# Substitutions in a minibinder against a GGDEF domain-containing protein

The target is a GGDEF domain-containing protein from Oscillospiraceae.

Target sequence: MKNKMTEKLFELAYTDSMTEVQNRNAYEERLKKLRKPNANISRITVVVVDVNGLKEINDSYGHFSGDDAIKTVAKALKDTIGLKADIYRIGGDEFVCISESNVLPYISQFKDTIYFINNERLYNLSVSIGYSRFHEKYSKGIDDIICRADEKMYKDKKSKK

Starting minibinder, 93 residues: MDFLFQLLYYRIFFESFKGKSEDISLFFEYRIRLLELEALDDDDDNEEEYVRVAGELDRVKKRIQKKSPSNRKIMSRLMRLFNSIMRSRERRR

Structure prediction before any mutation:
Amino acid sequence: MKNKMTEKLFELAYTDSMTEVQNRNAYEERLKKLRKPNANISRITVVVVDVNGLKEINDSYGHFSGDDAIKTVAKALKDTIGLKADIYRIGGDEFVCISESNVLPYISQFKDTIYFINNERLYNLSVSIGYSRFHEKYSKGIDDIICRADEKMYKDKKSKK
Amino acid sequence: MDFLFQLLYYRIFFESFKGKSEDISLFFEYRIRLLELEALDDDDDNEEEYVRVAGELDRVKKRIQKKSPSNRKIMSRLMRLFNSIMRSRERRR
Repeated sequence: MKNKMTEKLFELAYTDSMTEVQNRNAYEERLKKLRKPNANISRITVVVVDVNGLKEINDSYGHFSGDDAIKTVAKALKDTIGLKADIYRIGGDEFVCISESNVLPYISQFKDTIYFINNERLYNLSVSIGYSRFHEKYSKGIDDIICRADEKMYKDKKSKK
Repeated sequence: MDFLFQLLYYRIFFESFKGKSEDISLFFEYRIRLLELEALDDDDDNEEEYVRVAGELDRVKKRIQKKSPSNRKIMSRLMRLFNSIMRSRERRR
């Protein structure tokens, strides 16, 4: 049926095959909408997540372990932050979540999840995370919110080294 | 509300480990308190308490990871169980 083939083509275009979260194409389409002058960004929270040491995991434990790290982070995101946010994988080791709801308790749940399931891994599973909400004084557009979230994630990454 | 549902299950876990594992029950006690403080929404007046409790929670998390393989395994299982419960609730609405 035409609907089944159309759904498959849409999935290929907008879904990350490894993790089944949305891909970079989907993220860029969402940004186009949020950049419009009439977009209401007043309830937006952006969360940026990076998988630490992915090259070292691959080098020390093989590519299966690197893939496991990515899939594990994606599943933890879907099970927590993803209940209140859209999740996008935008790079090999990078995820962005965009929420129009109060996502803060789910960020804590995600952090606890990663912290404790790391115990089940041969490699060290660790993430860096930053988030930012719309702020009337500082947020001139969605790109300001993203930039601040990214800066906080980078600061988190440096504090762990 | 989603906060009330999270609090309910954290309280169930707290009661389940009270008298069995001090550190696991403390983890849930402090997490409950932080969620309650976040729900009040107002708050320079609660900020000192939030920071204090977050510090206590961090120390408990580190003790769990350091002290006992069994507590580490239990926490991994509890995180998976809690996440599964939250997913199932969201699908049922």

Every structure and effect reported here comes from computational prediction rather than measurement.

## 1. Candidate L35K/R80K

Following L35K and R80K, predicted binding falls far below that of the starting design, which remains the current lead. In the starting design, L35 on binder helix 2 rests against target P105, while R80 on helix 4 forms a salt bridge with target E120, close to the like-charged target R121. The candidate cannot be placed reliably on the target. A charge at 35 may be costly beside a nonpolar proline, and lysine at 80 may pair less well with E120, but the two effects are not separated here.

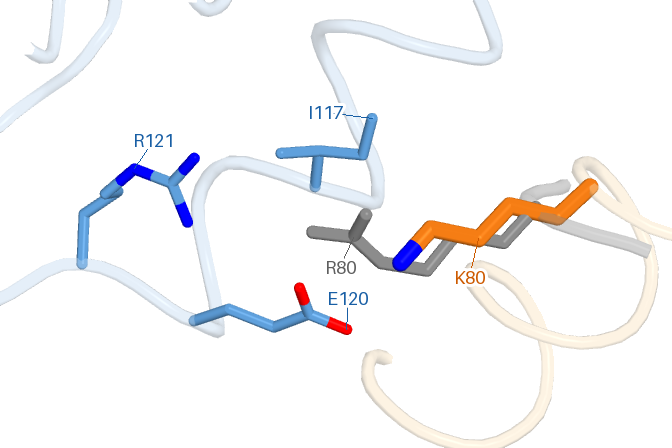
R80K with target I117, E120 and R121; close-ups show the old side chain in gray, the new one in orange and target residues in blue. In every panel, a dashed line is a polar contact in that particular model; a bond that most other predictions lack is treated as absent in the text.

## 2. Candidate M75L

Variant M75L is predicted to be strongly affinity-lowering and is dropped. M75, on binder helix 4, lies against the ring of target F116, and with leucine the model finds no dependable binding arrangement. Both residues are hydrophobic, so shape is the likely issue: flexible, unbranched methionine may fit against the ring in a way that shorter, branched leucine cannot.

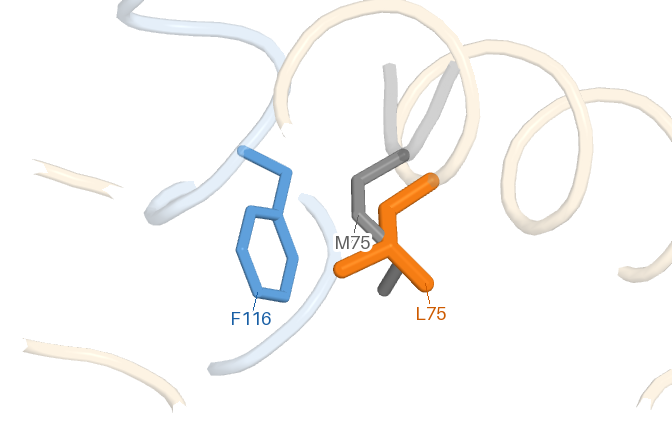
M75L overlaid on the earlier design's pose, with target F116.

## 3. Candidate F3R

Here F3R is examined. Predicted binding is essentially unaffected, and the current lead is retained. F3, on binder helix 1, only grazes target P105, and arginine makes no lasting contact with the target. Elsewhere, binder S76 trades its hydrogen bond to the backbone of target F116 for one to E120. Position 3 appears peripheral enough to accept a long, charged side chain.

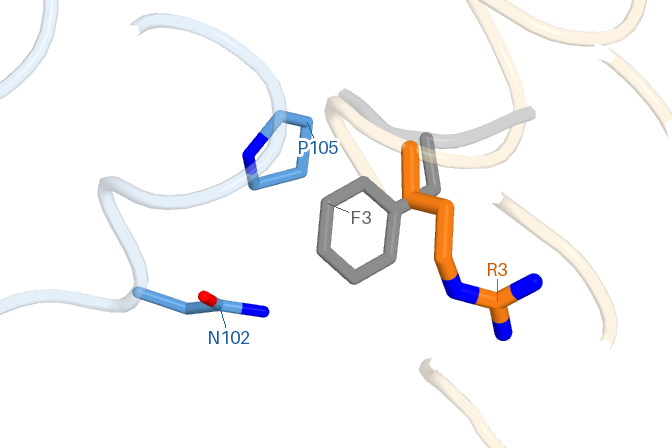
F3R with target N102 and P105.

## 4. Candidate D41E/S76T

Once D41E and S76T are made, the binder is expected to grip the target more tightly, and this candidate becomes the current lead. Position 41 sits in a binder loop and makes no persistent target contact with either acid. On helix 4, T76 keeps the hydrogen bond that serine makes to the backbone of target F116 and adds close contact with F116, I117 and E120. Binder I64 loses its contact with F116. Threonine's extra methyl group plausibly fills space while its hydroxyl preserves the bond, although a contribution from D41E cannot be excluded.

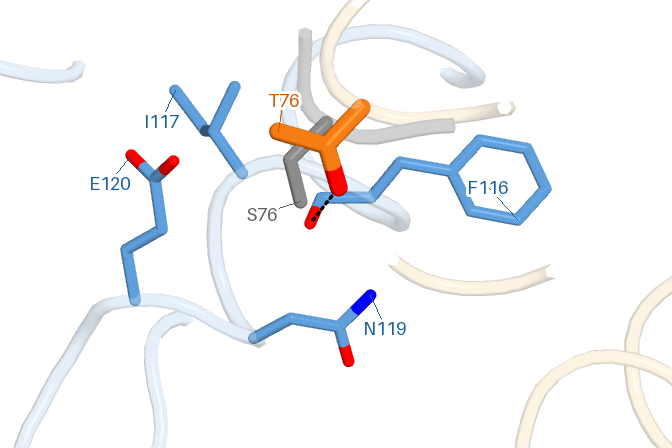
S76T with target F116, I117, N119 and E120.

## 5. Candidate R87K

Against the current lead, R87K is predicted to give a better binder, and it is carried forward. On binder helix 4, lysine retains arginine's salt bridge with target D79 and remains near the like-charged target K75. It also gains contact with target L83, while binder M86 loses contact with target Y106. The inference is that lysine suits this mixed surface, offering a charged tip to the aspartate and a hydrocarbon stem to the leucine.

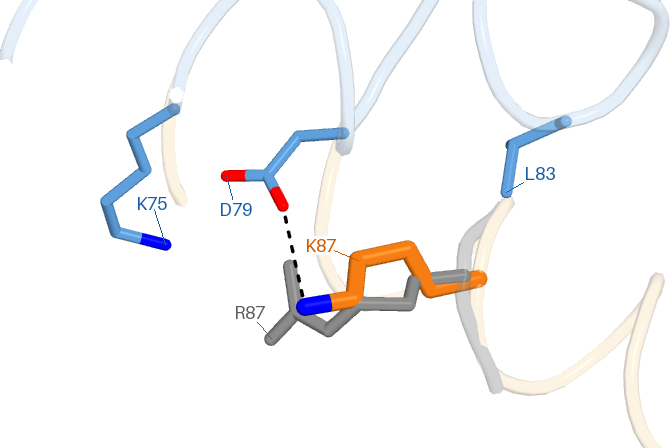
R87K with target K75, D79 and L83.

## 6. Candidate F3V/T76I

Following F3V and T76I, modelled binding is sharply reduced, and neither is kept. In the current lead, binder F3 lies against target P105. Binder T76 hydrogen-bonds to target N119 and the F116 backbone, and touches F116, I117 and E120. No trustworthy complex emerges for the candidate. Isoleucine is bulkier than threonine and lacks the hydroxyl that serine and threonine share. Since position 3 tolerates arginine, T76I is the likelier cause, but neither substitution is tested alone.

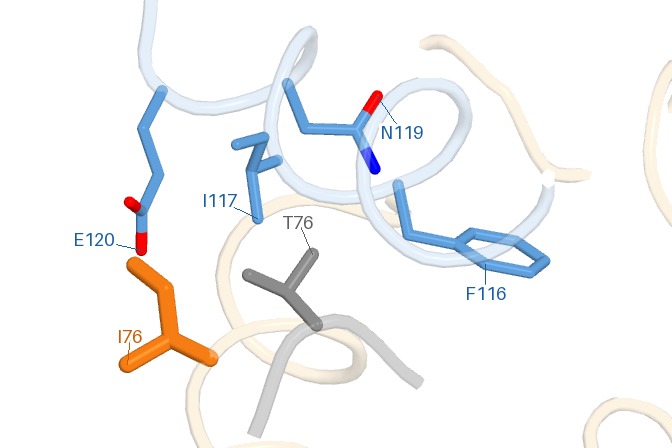
T76I overlaid on the earlier design's pose, with target F116, I117, N119 and E120.

## 7. Candidate Y50F/V53L

Variant Y50F/V53L is computed to be strongly affinity-lowering, so the current lead stands. Both positions lie on binder helix 3, and neither has a sustained contact with the target, yet the candidate's placement becomes uncertain. Interface contacts do not explain this result. An effect on the binder's own helix packing is one possibility.

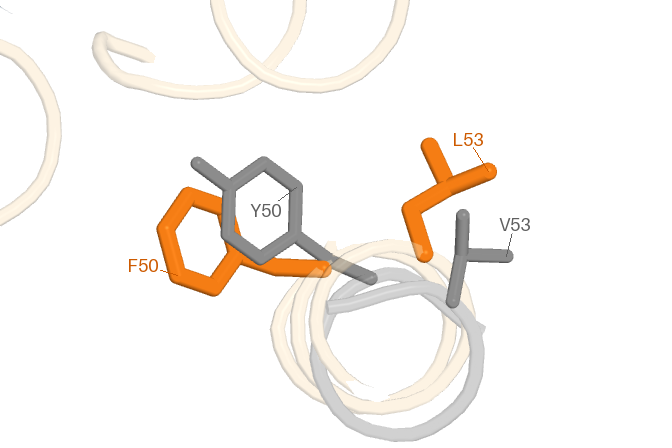
Y50F and V53L overlaid on the earlier design's pose, with no target residue near enough to draw.

## 8. Candidate D2Y/R72Y

Here D2Y and R72Y are examined. Predicted binding is enhanced, and the pair joins the current lead. On binder helix 1, D2 by this stage only brushes target K84 and Y106, whereas Y2 nestles against L83, P105 and Y106. On helix 4, R72 simply rests against target N119. Y72 contacts F116 and N119, and hydrogen-bonds to N118 and to the backbones of Y115 and N119.

Other contacts shift as well. Binder Q6 exchanges packing against target P105 for a hydrogen bond to its backbone, and binder L35 no longer packs against that proline. Binder Y10 gains a hydrogen bond to target Q109, and binder Q65 moves its hydrogen bond from the backbone of target Y115 to the side chain. Tyrosine plausibly suits both sites, with a broad ring for nonpolar surfaces and a hydroxyl for polar neighbors, but the gain cannot be assigned to either substitution alone.

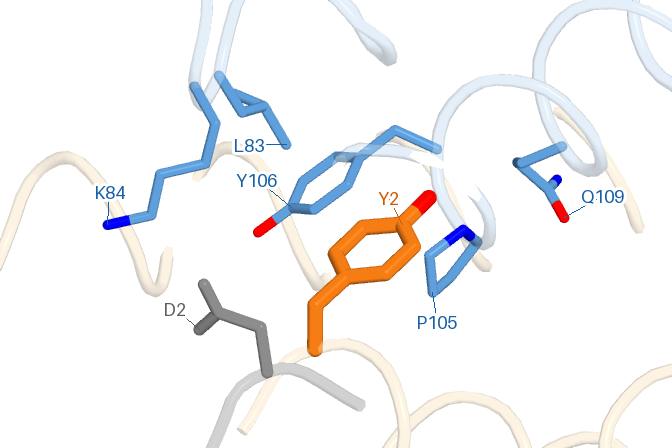
D2Y with target L83, K84, P105, Y106 and Q109.

## 9. Candidate L35K

Once L35K is made, the binder is expected to hold the target far more loosely, and the substitution is discarded. Binder L35 now has only a marginal contact with target S108, yet lysine leaves the model without a convincing complex. So small a contact hardly explains the loss. A charge may be poorly accommodated at the edge of the interface, or leucine may support the binder's fold. L35K could therefore account for the result of candidate 1, leaving the effect of R80K unknown.

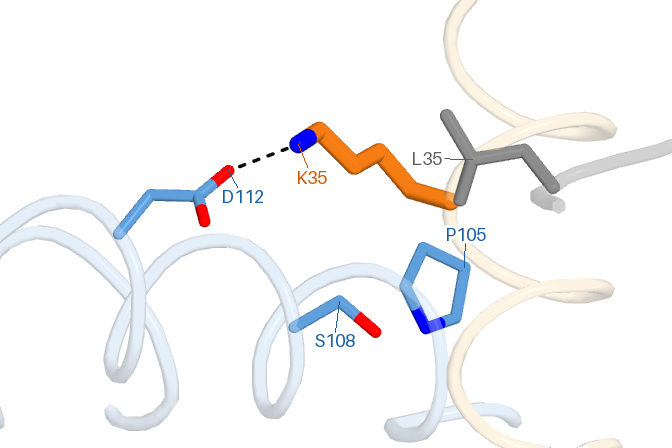
L35K with target P105, S108 and D112.

## 10. Candidate A39L

Against the current lead, A39L is predicted to give a much poorer binder and is not adopted. A39, on binder helix 2, has no regular contact with the target, and the leucine variant has no well-defined binding position. The contacts offer no explanation, though the larger side chain might crowd neighboring parts of the binder.

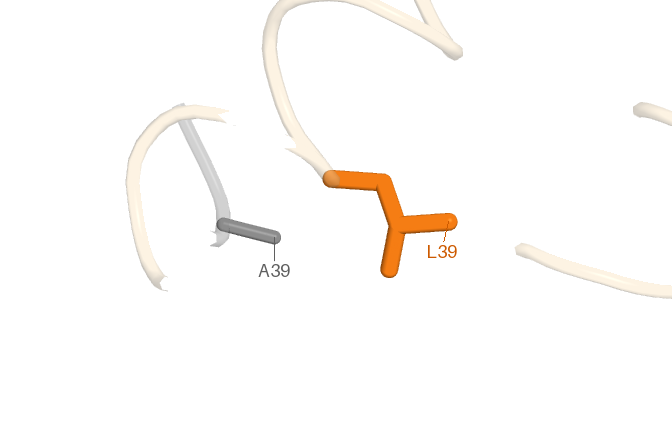
A39L, with no target residue near enough to draw.

## 11. Candidate Y50F

Following Y50F alone, computed binding drops steeply, and tyrosine is retained. Binder Y50 makes no consistent target contact, but removing its hydroxyl is enough to make the modelled complex unreliable. The hydroxyl may serve a role within the binder, which the interface contacts cannot show. This substitution could explain candidate 7 without any contribution from V53L.

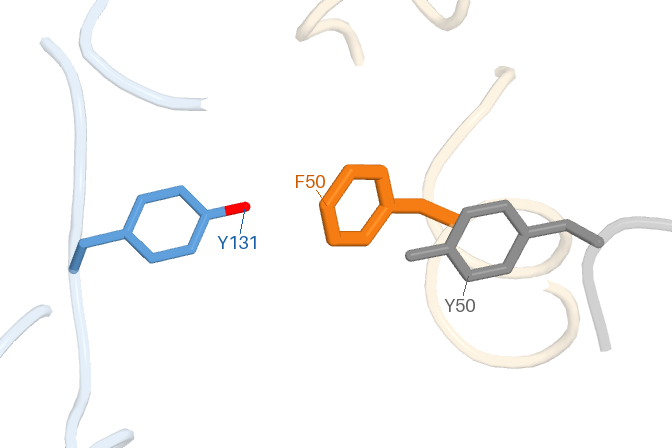
Y50F overlaid on the earlier design's pose, with target Y131.

## 12. Candidate R31M

Variant R31M is predicted to be strongly affinity-lowering and is set aside. R31, on binder helix 2, forms a salt bridge with target D112, and the methionine variant does not settle into a credible complex. Methionine keeps much of the length but none of the charge. This suggests that D112 needs a positive partner here, even though binder K61 also pairs with it.

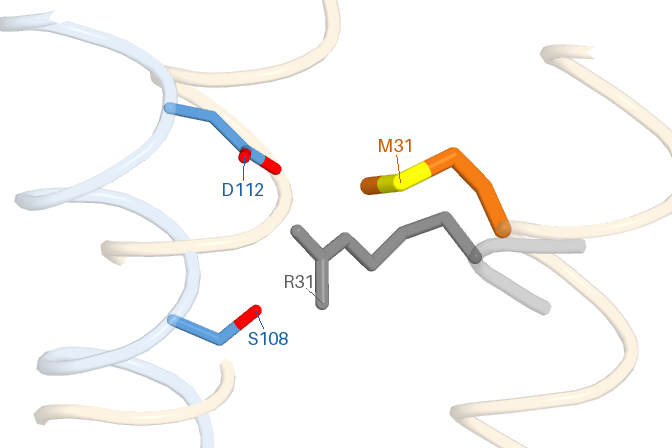
R31M overlaid on the earlier design's pose, with target S108 and D112.

## 13. Candidate F82Q

Here F82Q is examined. Modelled binding is greatly diminished, and the current lead is unchanged. F82, on binder helix 4, lies against target Q109, and with glutamine the binder's position is poorly determined. Although Q109 is polar and hydrogen-bonds to binder Y10 and N83, it seems to need a large nonpolar surface at 82. The ring may also help hold the binder's helices together.

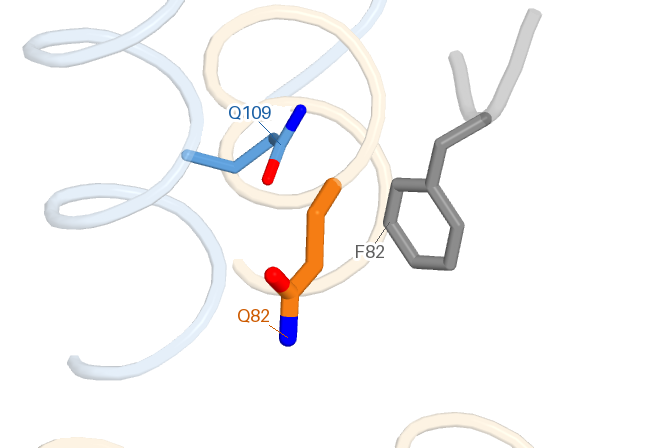
F82Q overlaid on the earlier design's pose, with target Q109.

## 14. Candidate A39L/Y72R

Once A39L and Y72R are made, the predicted grip on the target is far weaker, and neither is kept. Binder A39 has no stable target contact, whereas the return to arginine at 72 removes the tyrosine that engages target Y115, F116, N118 and N119. The candidate yields no reliable arrangement. Because A39L alone produces a large predicted loss, and earlier leads accommodate R72, this result says little about the separate value of Y72.

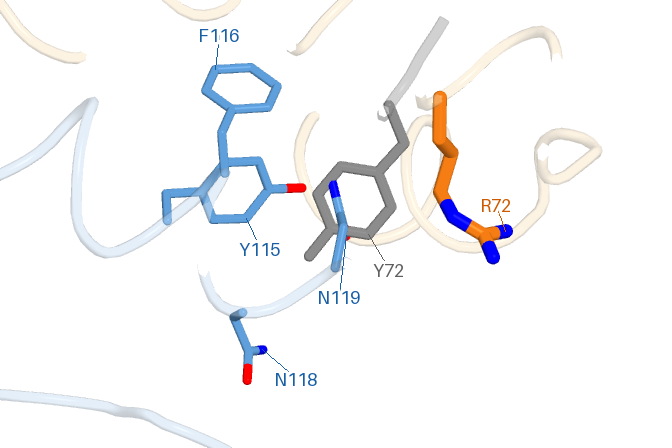
Y72R with target Y115, F116, N118 and N119.

## 15. Candidate F27S/K87I

Against the current lead, F27S with K87I is predicted to leave a far poorer binder, and both are dropped. F27, on binder helix 2, covers target D112 and F116, while binder K87 forms the salt bridge with target D79. The model cannot place the candidate with any certainty. Serine removes most of the packing surface at 27, and isoleucine removes the charge that arginine and lysine both supply at 87. Either change could be responsible.

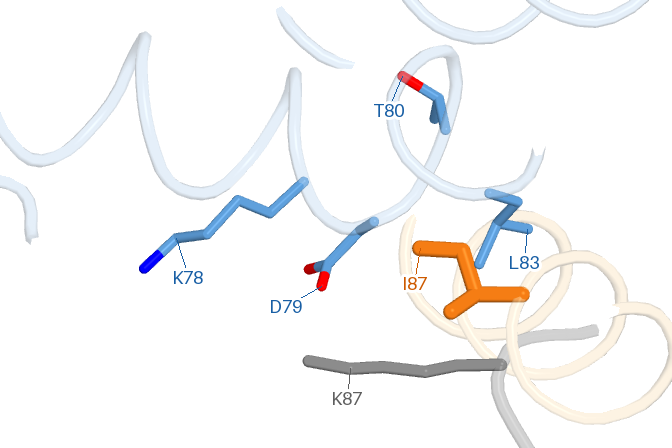
K87I overlaid on the earlier design's pose, with target K78, D79, T80 and L83.

## Final design

The best design overall is candidate 8, which carries D2Y, D41E, R72Y, S76T and R87K. Its predicted binding is far better than that of the starting design, and its interface is modelled with confidence.

Final sequence: MYFLFQLLYYRIFFESFKGKSEDISLFFEYRIRLLELEALEDDDDNEEEYVRVAGELDRVKKRIQKKSPSNYKIMTRLMRLFNSIMKSRERRR

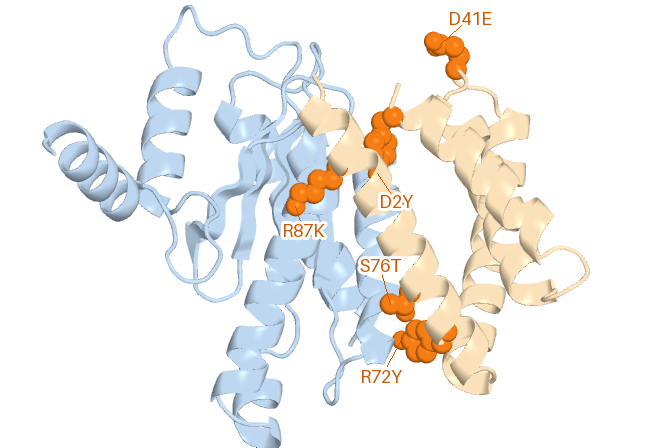
The final complex, with the target in pale blue, the binder in pale orange and side chains that differ from the start as orange spheres.

## What the predictions favor

The predictions favor a close-fitting hydrophobic cover for target F116, supplied by binder F27, Y72, M75, T76 and M79. Methionine is preferred to leucine at 75, and position 76 appears to suit a small hydroxyl-bearing residue that can bond to the target backbone. The favored design has tyrosine at both 2 and 72, facing the target's L83/P105/Y106 patch and its Y115–N119 stretch, although the two are only ever introduced together. Target Q109 is met by the ring of binder F82 and by hydrogen bonds from Y10 and N83.

Positive side chains face the target's acids: binder R31 and K61 pair with D112, R80 with E120, and K87 with D79, where lysine is predicted to outperform arginine.

The single substitutions argue against removing the charge at 31, replacing the ring at 82 with glutamine, or placing lysine at 35. Paired substitutions give weaker grounds for avoiding serine at 27 and isoleucine at 76 or 87. Position 3 tolerates arginine, but having little target contact does not make a position safe to change: the predictions clearly favor keeping binder A39 and Y50 over leucine and phenylalanine, respectively.